Client: The target is a gamma-glutamylcyclotransferase from Hyphomicrobiales: MPLYFAYGANMDVAAMTTRCPKSRPLGLARLAGRRFIVMEAGYASVVRDTRTFVHGLLWDLALSDTPALDRYEEVSHGLYRKAVLPVSRRPAGFVQALIYIGSSAREGAPKSGYLENVIASARALGLPALYISHLESLLPTRC

The starting design is a 63-residue minibinder: SEEDEIEIKAQQIFEELMDIKEEEPSDEIDALIRLVLEVMHNPGLFEPFLRRYRAFMRRRRQQ

A model of the two together, with the target as the first chain:
Amino acid sequence: MPLYFAYGANMDVAAMTTRCPKSRPLGLARLAGRRFIVMEAGYASVVRDTRTFVHGLLWDLALSDTPALDRYEEVSHGLYRKAVLPVSRRPAGFVQALIYIGSSAREGAPKSGYLENVIASARALGLPALYISHLESLLPTRC
Amino acid sequence: SEEDEIEIKAQQIFEELMDIKEEEPSDEIDALIRLVLEVMHNPGLFEPFLRRYRAFMRRRRQQ
């Protein structure tokens, strides 16, 4: 029954529904005081930051789906750790939500296609334009 | 906005307090955690909360 805050690949509603078929999206939320990064492993994480929010999608995570989600996040292999943090919803309110935080704060290049898919999901959800510009700034540049 | 800035600071303090609790649990840290969560619902409580938080942190540094 936990609320789950997705800020990366699990903002893709179709993919998340396949992965967690009994869970339901609840709408947009944001996490204050953290910044979206791509960690060295090439996947998303969030690190403490004095000026920013991470935007994402809140899920009503079915108890039966939690093991599949933990496997996807490779919790047993130490890729992500679980935390419970307050997130703010629209139109109002704070809820405690499960979040997966990467085990490293060291930044690196995204896996091929990964961040592009996160950005596509952010656009489909209508996340703020400035936030999407931040995500785009993390794409590898040629020059 | 001023409310966005309060939200960010309250969240950062919340996470710092949770870190301290993991190492040094106490009734005082639990009370501070409850208070900072109240600030998230009522930003007007931020300045009174900050005074208590800063006093706690000063005492902790002296140990």

Where do they meet?

Consultant: Mostly on the target's strands, which present Arg30, Arg34 and Arg48 alongside nonpolar Phe53, Leu85, Pro86 and Phe94, and on its loop from Asp49 to Thr52. The binder's first helix makes most contacts, and its second adds Met40 and His41. All structures and binding outcomes here are computed, not measured.

Client: The first trial is p.Glu15Asp. The binder's Glu15 forms salt bridges with the target's Arg34 and Arg48 and rests on Leu85. How would the variant fare against the starting design?

Consultant: Likely on par, by prediction, so the start remains the current lead. Asp15 still pairs with Arg34 but merely touches Arg48 and leaves Leu85. Keeping the negative charge seems to suffice.

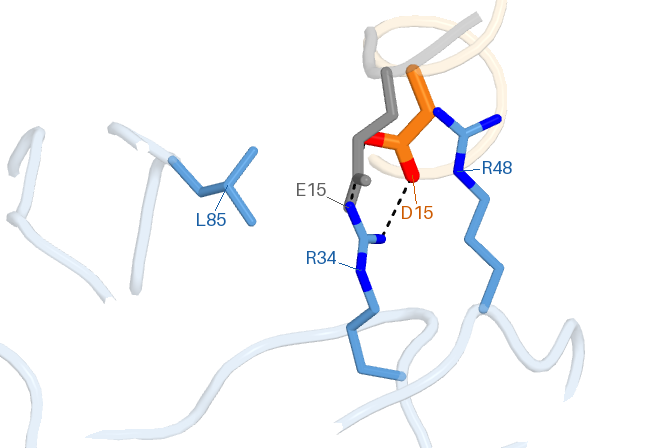
The p.Glu15Asp site with Arg34, Arg48 and Leu85, showing the old side chain in gray, the new in orange and target residues in blue. These views use one predicted model apiece and draw its polar contacts as dashes; some don't hold up in repeat predictions, and the text doesn't count them.

Client: Can p.Glu15Lys/p.His41Val out-bind the current lead? Besides Glu15, it replaces His41, which lies against the target's Phe94.

Consultant: No, it is predicted to fall far short, and no reliable binding arrangement emerges. Lysine's positive charge may repel the arginines, but this trial cannot separate the mutations.

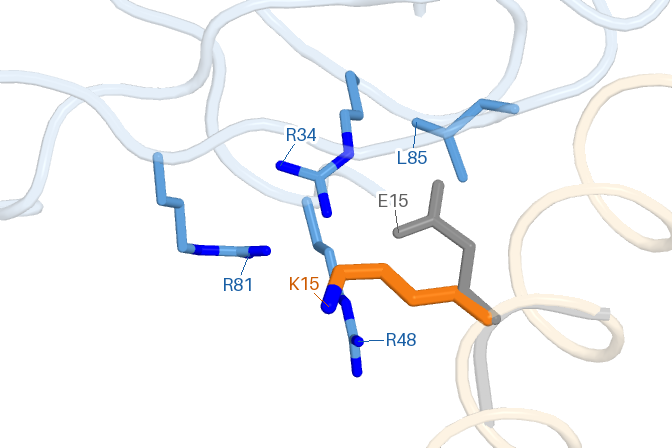
The p.Glu15Lys site, with the variant overlaid on the earlier pose, near Arg34, Arg48, Arg81 and Leu85.

Client: In p.Met18Gln, the old first-helix methionine has no lasting target contact. Does the variant bind less well?

Consultant: No, it is predicted to bind better and becomes the current lead. Gln18 makes no lasting contact either, so the contacts don't explain the gain.

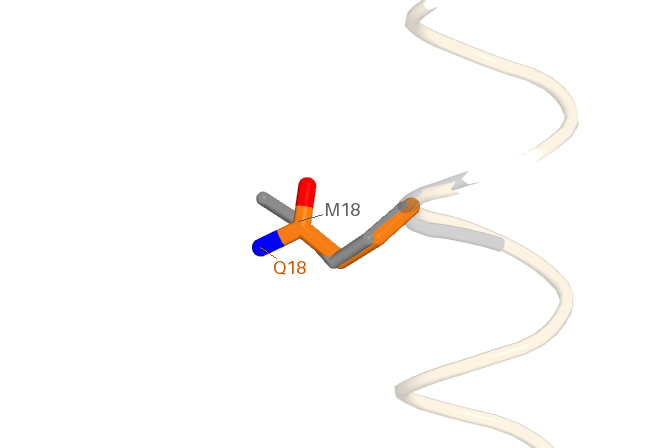
The p.Met18Gln site, with no target residue near enough to draw.

Client: Is p.Glu15Ser, replacing the acid between Arg34 and Arg48, stronger or weaker?

Consultant: Weaker, in the predictions. Ser15 keeps only a hydrogen bond to Arg34. A small neutral hydroxyl probably cannot replace the attraction between opposite charges.

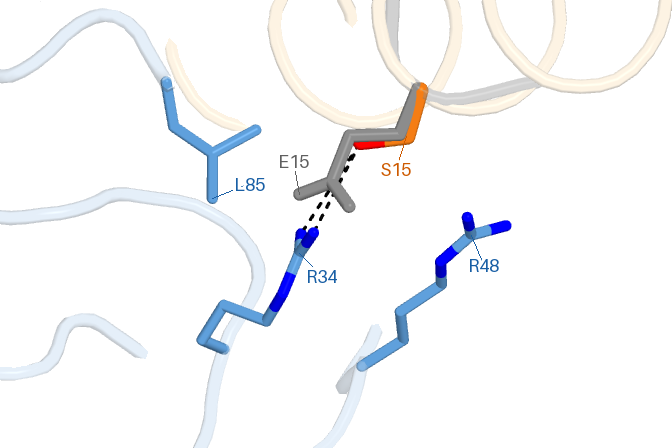
The p.Glu15Ser site with Arg34, Arg48 and Leu85.

Client: And p.Glu15Lys alone, at that same arginine-facing position? Its effect?

Consultant: Negative, and the predicted loss is large, with no dependable placement on the target. Lysine thus does harm without the His41 mutation, presumably by setting like charges together.

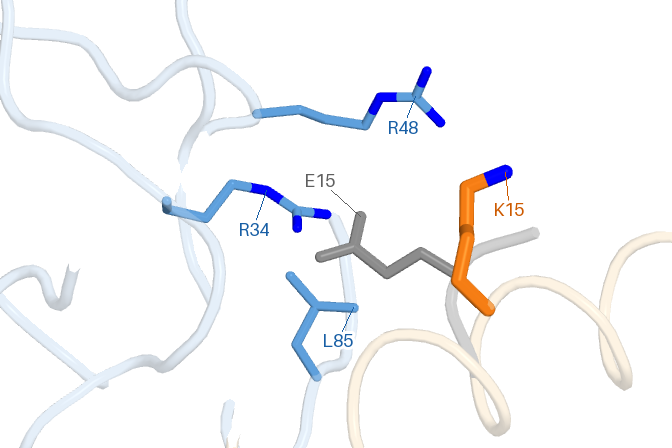
The p.Glu15Lys site with Arg34, Arg48 and Leu85.

Client: Take p.Gln12Asn/p.Met40Val. The binder's Gln12 hydrogen-bonds to the target's Asp49 backbone and touches Thr50, while Met40 sits on Pro86 and Phe94. Better, worse or the same?

Consultant: Far worse, as modelled. Asn12 only grazes Gly33, Arg48 and Thr50. Val40 touches Gly93 and Phe94 but leaves Pro86. Although His41 gains a bond to the target's Ala92 backbone, either shortened side chain may lack the necessary reach.

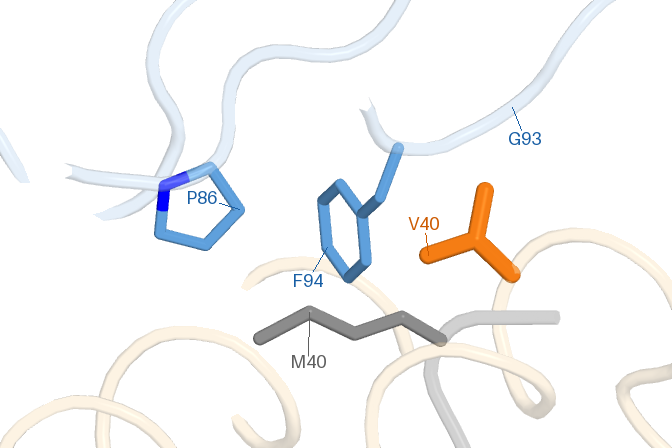
The p.Met40Val site with Pro86, Gly93 and Phe94.

Client: The binder's Glu7 pairs with Arg30, hydrogen-bonds to Ser88 and touches Ala32, Phe53 and Phe94. Its Gln11 rests on Ala32 and Pro86. How would p.Glu7Gln/p.Gln11Asn fare?

Consultant: Likely level with the current lead, which stays. In the model Gln7 retains only Phe53, while Asn11 hydrogen-bonds to the backbones of Ala32 and Pro86. Those bonds may offset the lost salt bridge.

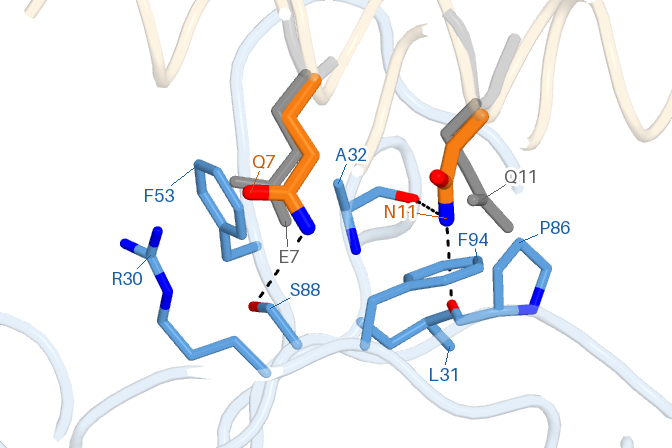
The p.Glu7Gln/p.Gln11Asn sites with target residues including Arg30, Ala32, Phe53 and Pro86.

Client: Can p.Asp4Phe/p.Met40Arg out-bind the current lead? The binder's Asp4 pairs with Arg30 and touches Phe53, and Met40 covers Pro86 and Phe94.

Consultant: No, it is predicted to fall well behind, without a trustworthy bound structure. Removing an acid beside Arg30 and putting charge on a nonpolar patch are both plausible causes.

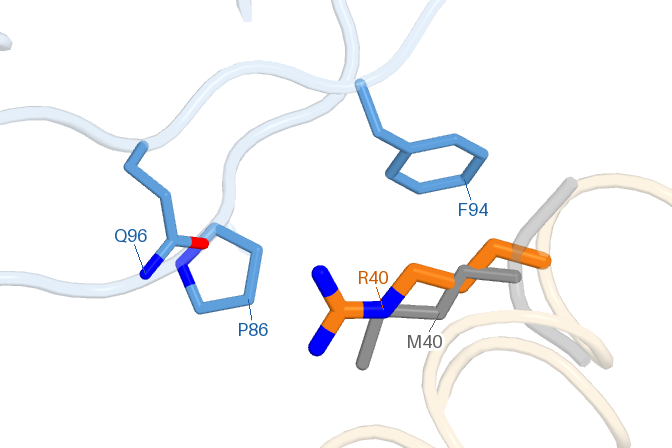
The p.Met40Arg site with Pro86, Phe94 and Gln96.

Client: Does p.Met40Phe, at that same Pro86 and Phe94 contact, bind less well?

Consultant: No, it binds better in the predictions and becomes the current lead. Phe40 keeps the same partners, though the binder's Ile8 slips off Thr52. A flat, rigid, nonpolar ring probably fits the proline and phenylalanine rings more snugly than flexible methionine.

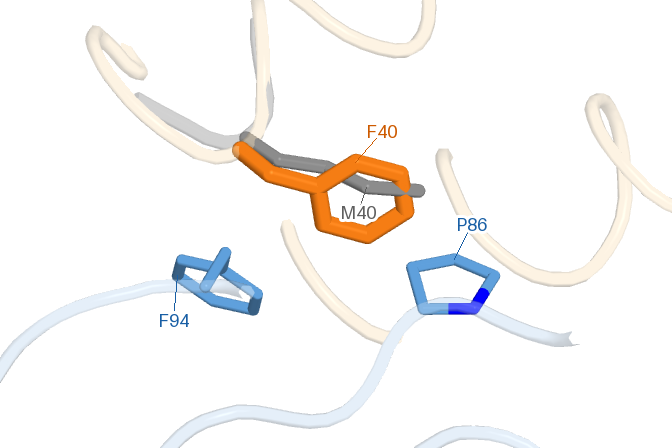
The p.Met40Phe site with Pro86 and Phe94.

Client: With Phe40 in place, Glu15 still meets Arg34, Arg48 and Leu85. Is p.Glu15Asp stronger or weaker now?

Consultant: Neither, they are predicted to be about even, and Glu15 stays. Asp15 again pairs with Arg34 and touches Arg48, suggesting that charge matters more than length here.

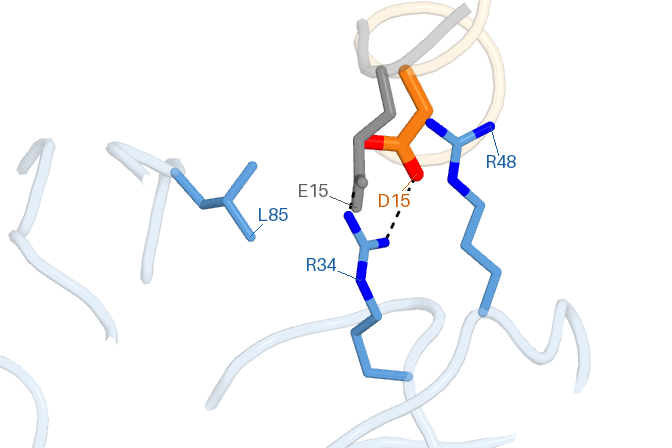
The p.Glu15Asp site beside Arg34, Arg48 and Leu85.

Client: The binder's Asp19 forms a salt bridge with Arg48. What does p.Asp19Trp do to binding?

Consultant: Its predicted effect is negative. Trp19 finds no stable contact, so the salt bridge appears to be surrendered for nothing.

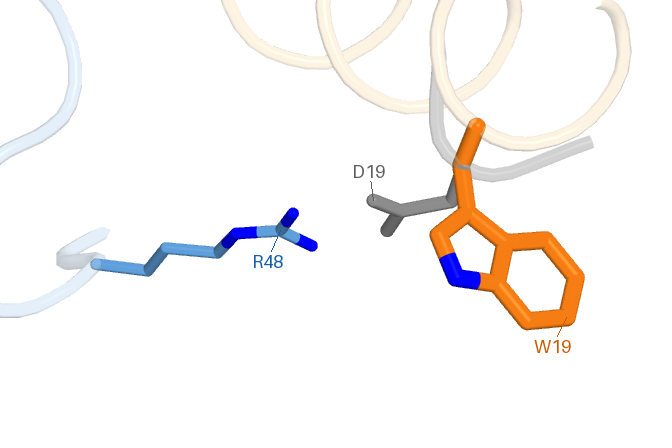
The p.Asp19Trp site with Arg48.

Client: Next is p.Phe14Tyr/p.Glu16Asp. The binder's Phe14 lies on Leu85 and Pro86, while Glu16 has no consistent partner. Better, worse or the same?

Consultant: Better, by prediction, so it becomes the current lead. Tyr14 keeps that packing and adds hydrogen bonds to the target's Val84 backbone and Gln96. Asp16 forms a salt bridge with Arg48. The binder's Ile8 and Gln12 also reach Gly33, though Gln12 leaves Thr50. Either mutation, or both, could account for the gain.

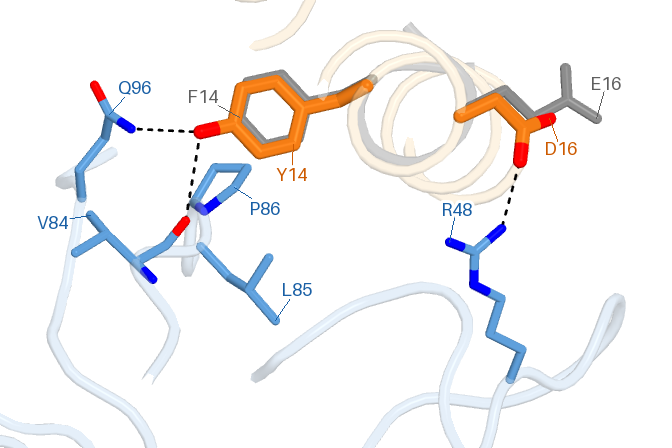
The p.Phe14Tyr/p.Glu16Asp sites with Arg48, Val84, Leu85, Pro86 and Gln96.

Client: Leu37, on the binder's second helix, nestles against Pro86 and Gln96. How would a binder carrying p.Leu37Asn fare?

Consultant: Likely worse than the current lead, the model suggests. Asn37 only brushes Gln96, and Tyr14 loses its bond to Val84. Leucine's nonpolar bulk may both cover Pro86 and steady the tyrosine.

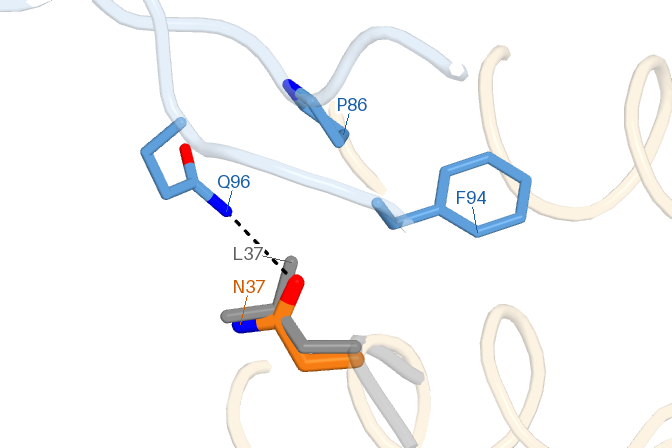
The p.Leu37Asn site with Pro86, Phe94 and Gln96.

Client: Gln12 now hydrogen-bonds to the backbones of the target's Gly33 and Asp49. Can p.Gln12Tyr out-bind the current lead?

Consultant: No, it is predicted to fall short. Tyr12 leans on Arg48 and Thr50 and bonds to Arg48 through its own backbone, but the earlier bonds vanish. Glutamine's amide and reach seem better matched to these loops.

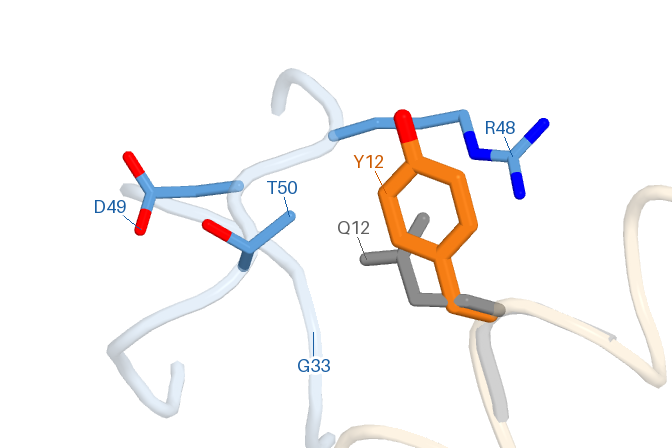
The p.Gln12Tyr site with Gly33, Arg48, Asp49 and Thr50.

Client: Does p.Glu15Asp/p.Phe40Tyr bind less well? It changes the acid facing Arg34 and Arg48 and the ring on Pro86 and Phe94.

Consultant: Yes, much less well, as computed. Asp15 behaves as before and Tyr40 keeps the ring's partners, but Gln12 loses its bonds to the target's backbone. Since Asp15 was neutral earlier, suspicion falls on tyrosine's hydroxyl at a nonpolar patch, though the combination could be responsible.

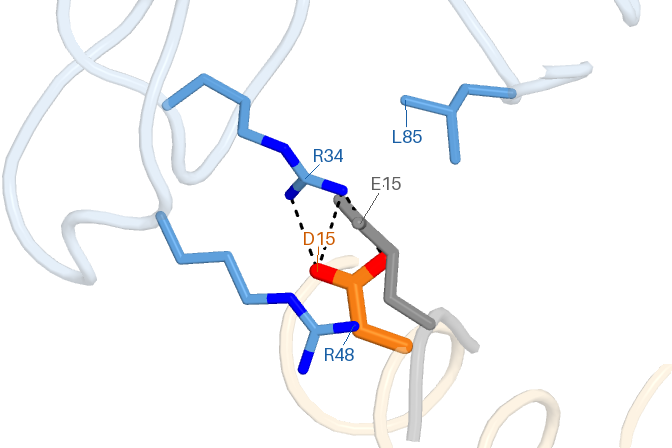
The p.Glu15Asp site with Arg34, Arg48 and Leu85.

Client: The binder's Ile8 touches Gly33, Thr50, Arg51 and Phe53, and Glu15 retains its salt bridges. Is p.Ile8Met/p.Glu15Leu stronger or weaker?

Consultant: Much weaker, by prediction. Met8 trades Gly33 and Thr50 for Thr52, and Leu15 merely rests against Arg48. Losing the acid fits the serine result, but methionine may contribute too.

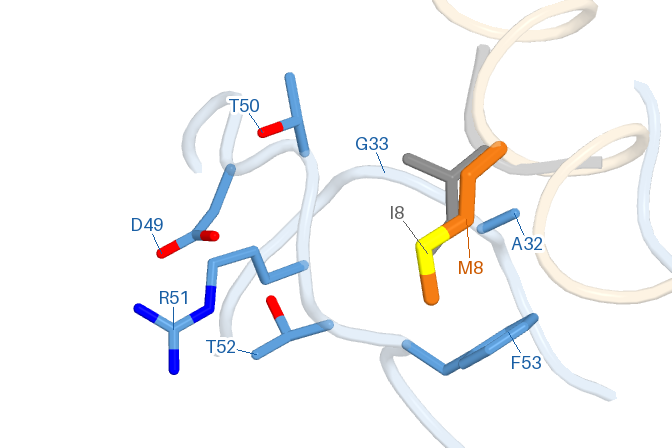
The p.Ile8Met site with target residues including Gly33, Thr50, Arg51, Thr52 and Phe53.

Client: What is the effect of p.Ile8Phe/p.Phe40Tyr? Ile8 sits by the Thr50 loop, and Phe40 on Pro86 and Phe94.

Consultant: Negative, in the predictions. Phe8 gains Ala32 and Thr52 but leaves Gly33, while Tyr40 keeps the same partners. The binder's Glu7, Gln11 and Gln12 lose Ser88, Pro86 and Asp49, respectively. Added bulk may nudge the first helix, though neither mutation is isolated.

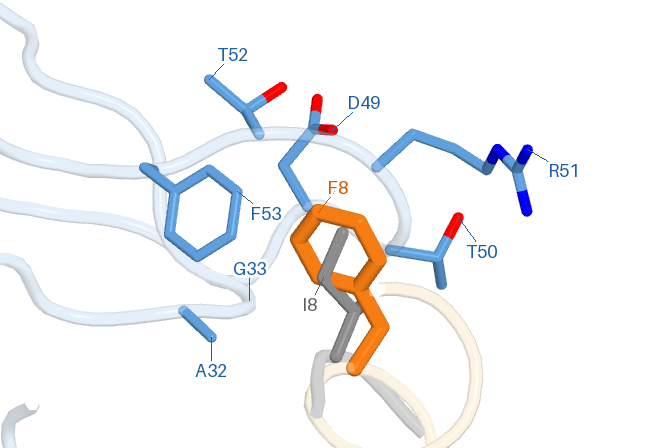
The p.Ile8Phe site with target residues including Ala32, Thr50, Arg51, Thr52 and Phe53.

Client: Which design is best overall?

Consultant: The one carrying p.Phe14Tyr/p.Glu16Asp/p.Met18Gln/p.Met40Phe, predicted to bind far better than the start, with a confidently modelled interface: SEEDEIEIKAQQIYEDLQDIKEEEPSDEIDALIRLVLEVFHNPGLFEPFLRRYRAFMRRRRQQ

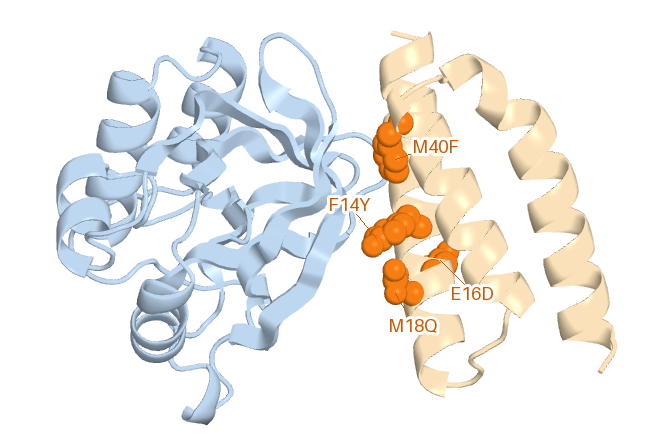
The final complex, with the target pale blue, the binder pale orange and side chains differing from the start as orange spheres.

Client: So what does this target want from a binder?

Consultant: The predictions favor acids facing its arginines. Binder position 15 takes glutamate or aspartate beside Arg34 and Arg48, and Asp19 supports it at Arg48, as may Asp16. Asp4 and Glu7 meet Arg30, although Glu7 appears replaceable by glutamine when Asn11 accompanies it.

They also favor nonpolar cover around the target's Pro86 and Phe94, from the binder's Phe40 and Leu37, with Tyr14 adding hydrogen bonds nearby. At the loops, they favor keeping Ile8 for packing and Gln12 for backbone bonding. Gln18 helps for reasons the contacts don't reveal.

They argue against lysine or loss of the acid at 15, tryptophan at 19, asparagine at 37 and tyrosine at 12. Valine, arginine or tyrosine at 40 and methionine or phenylalanine at 8 also look unfavorable, but that evidence comes only from paired mutations.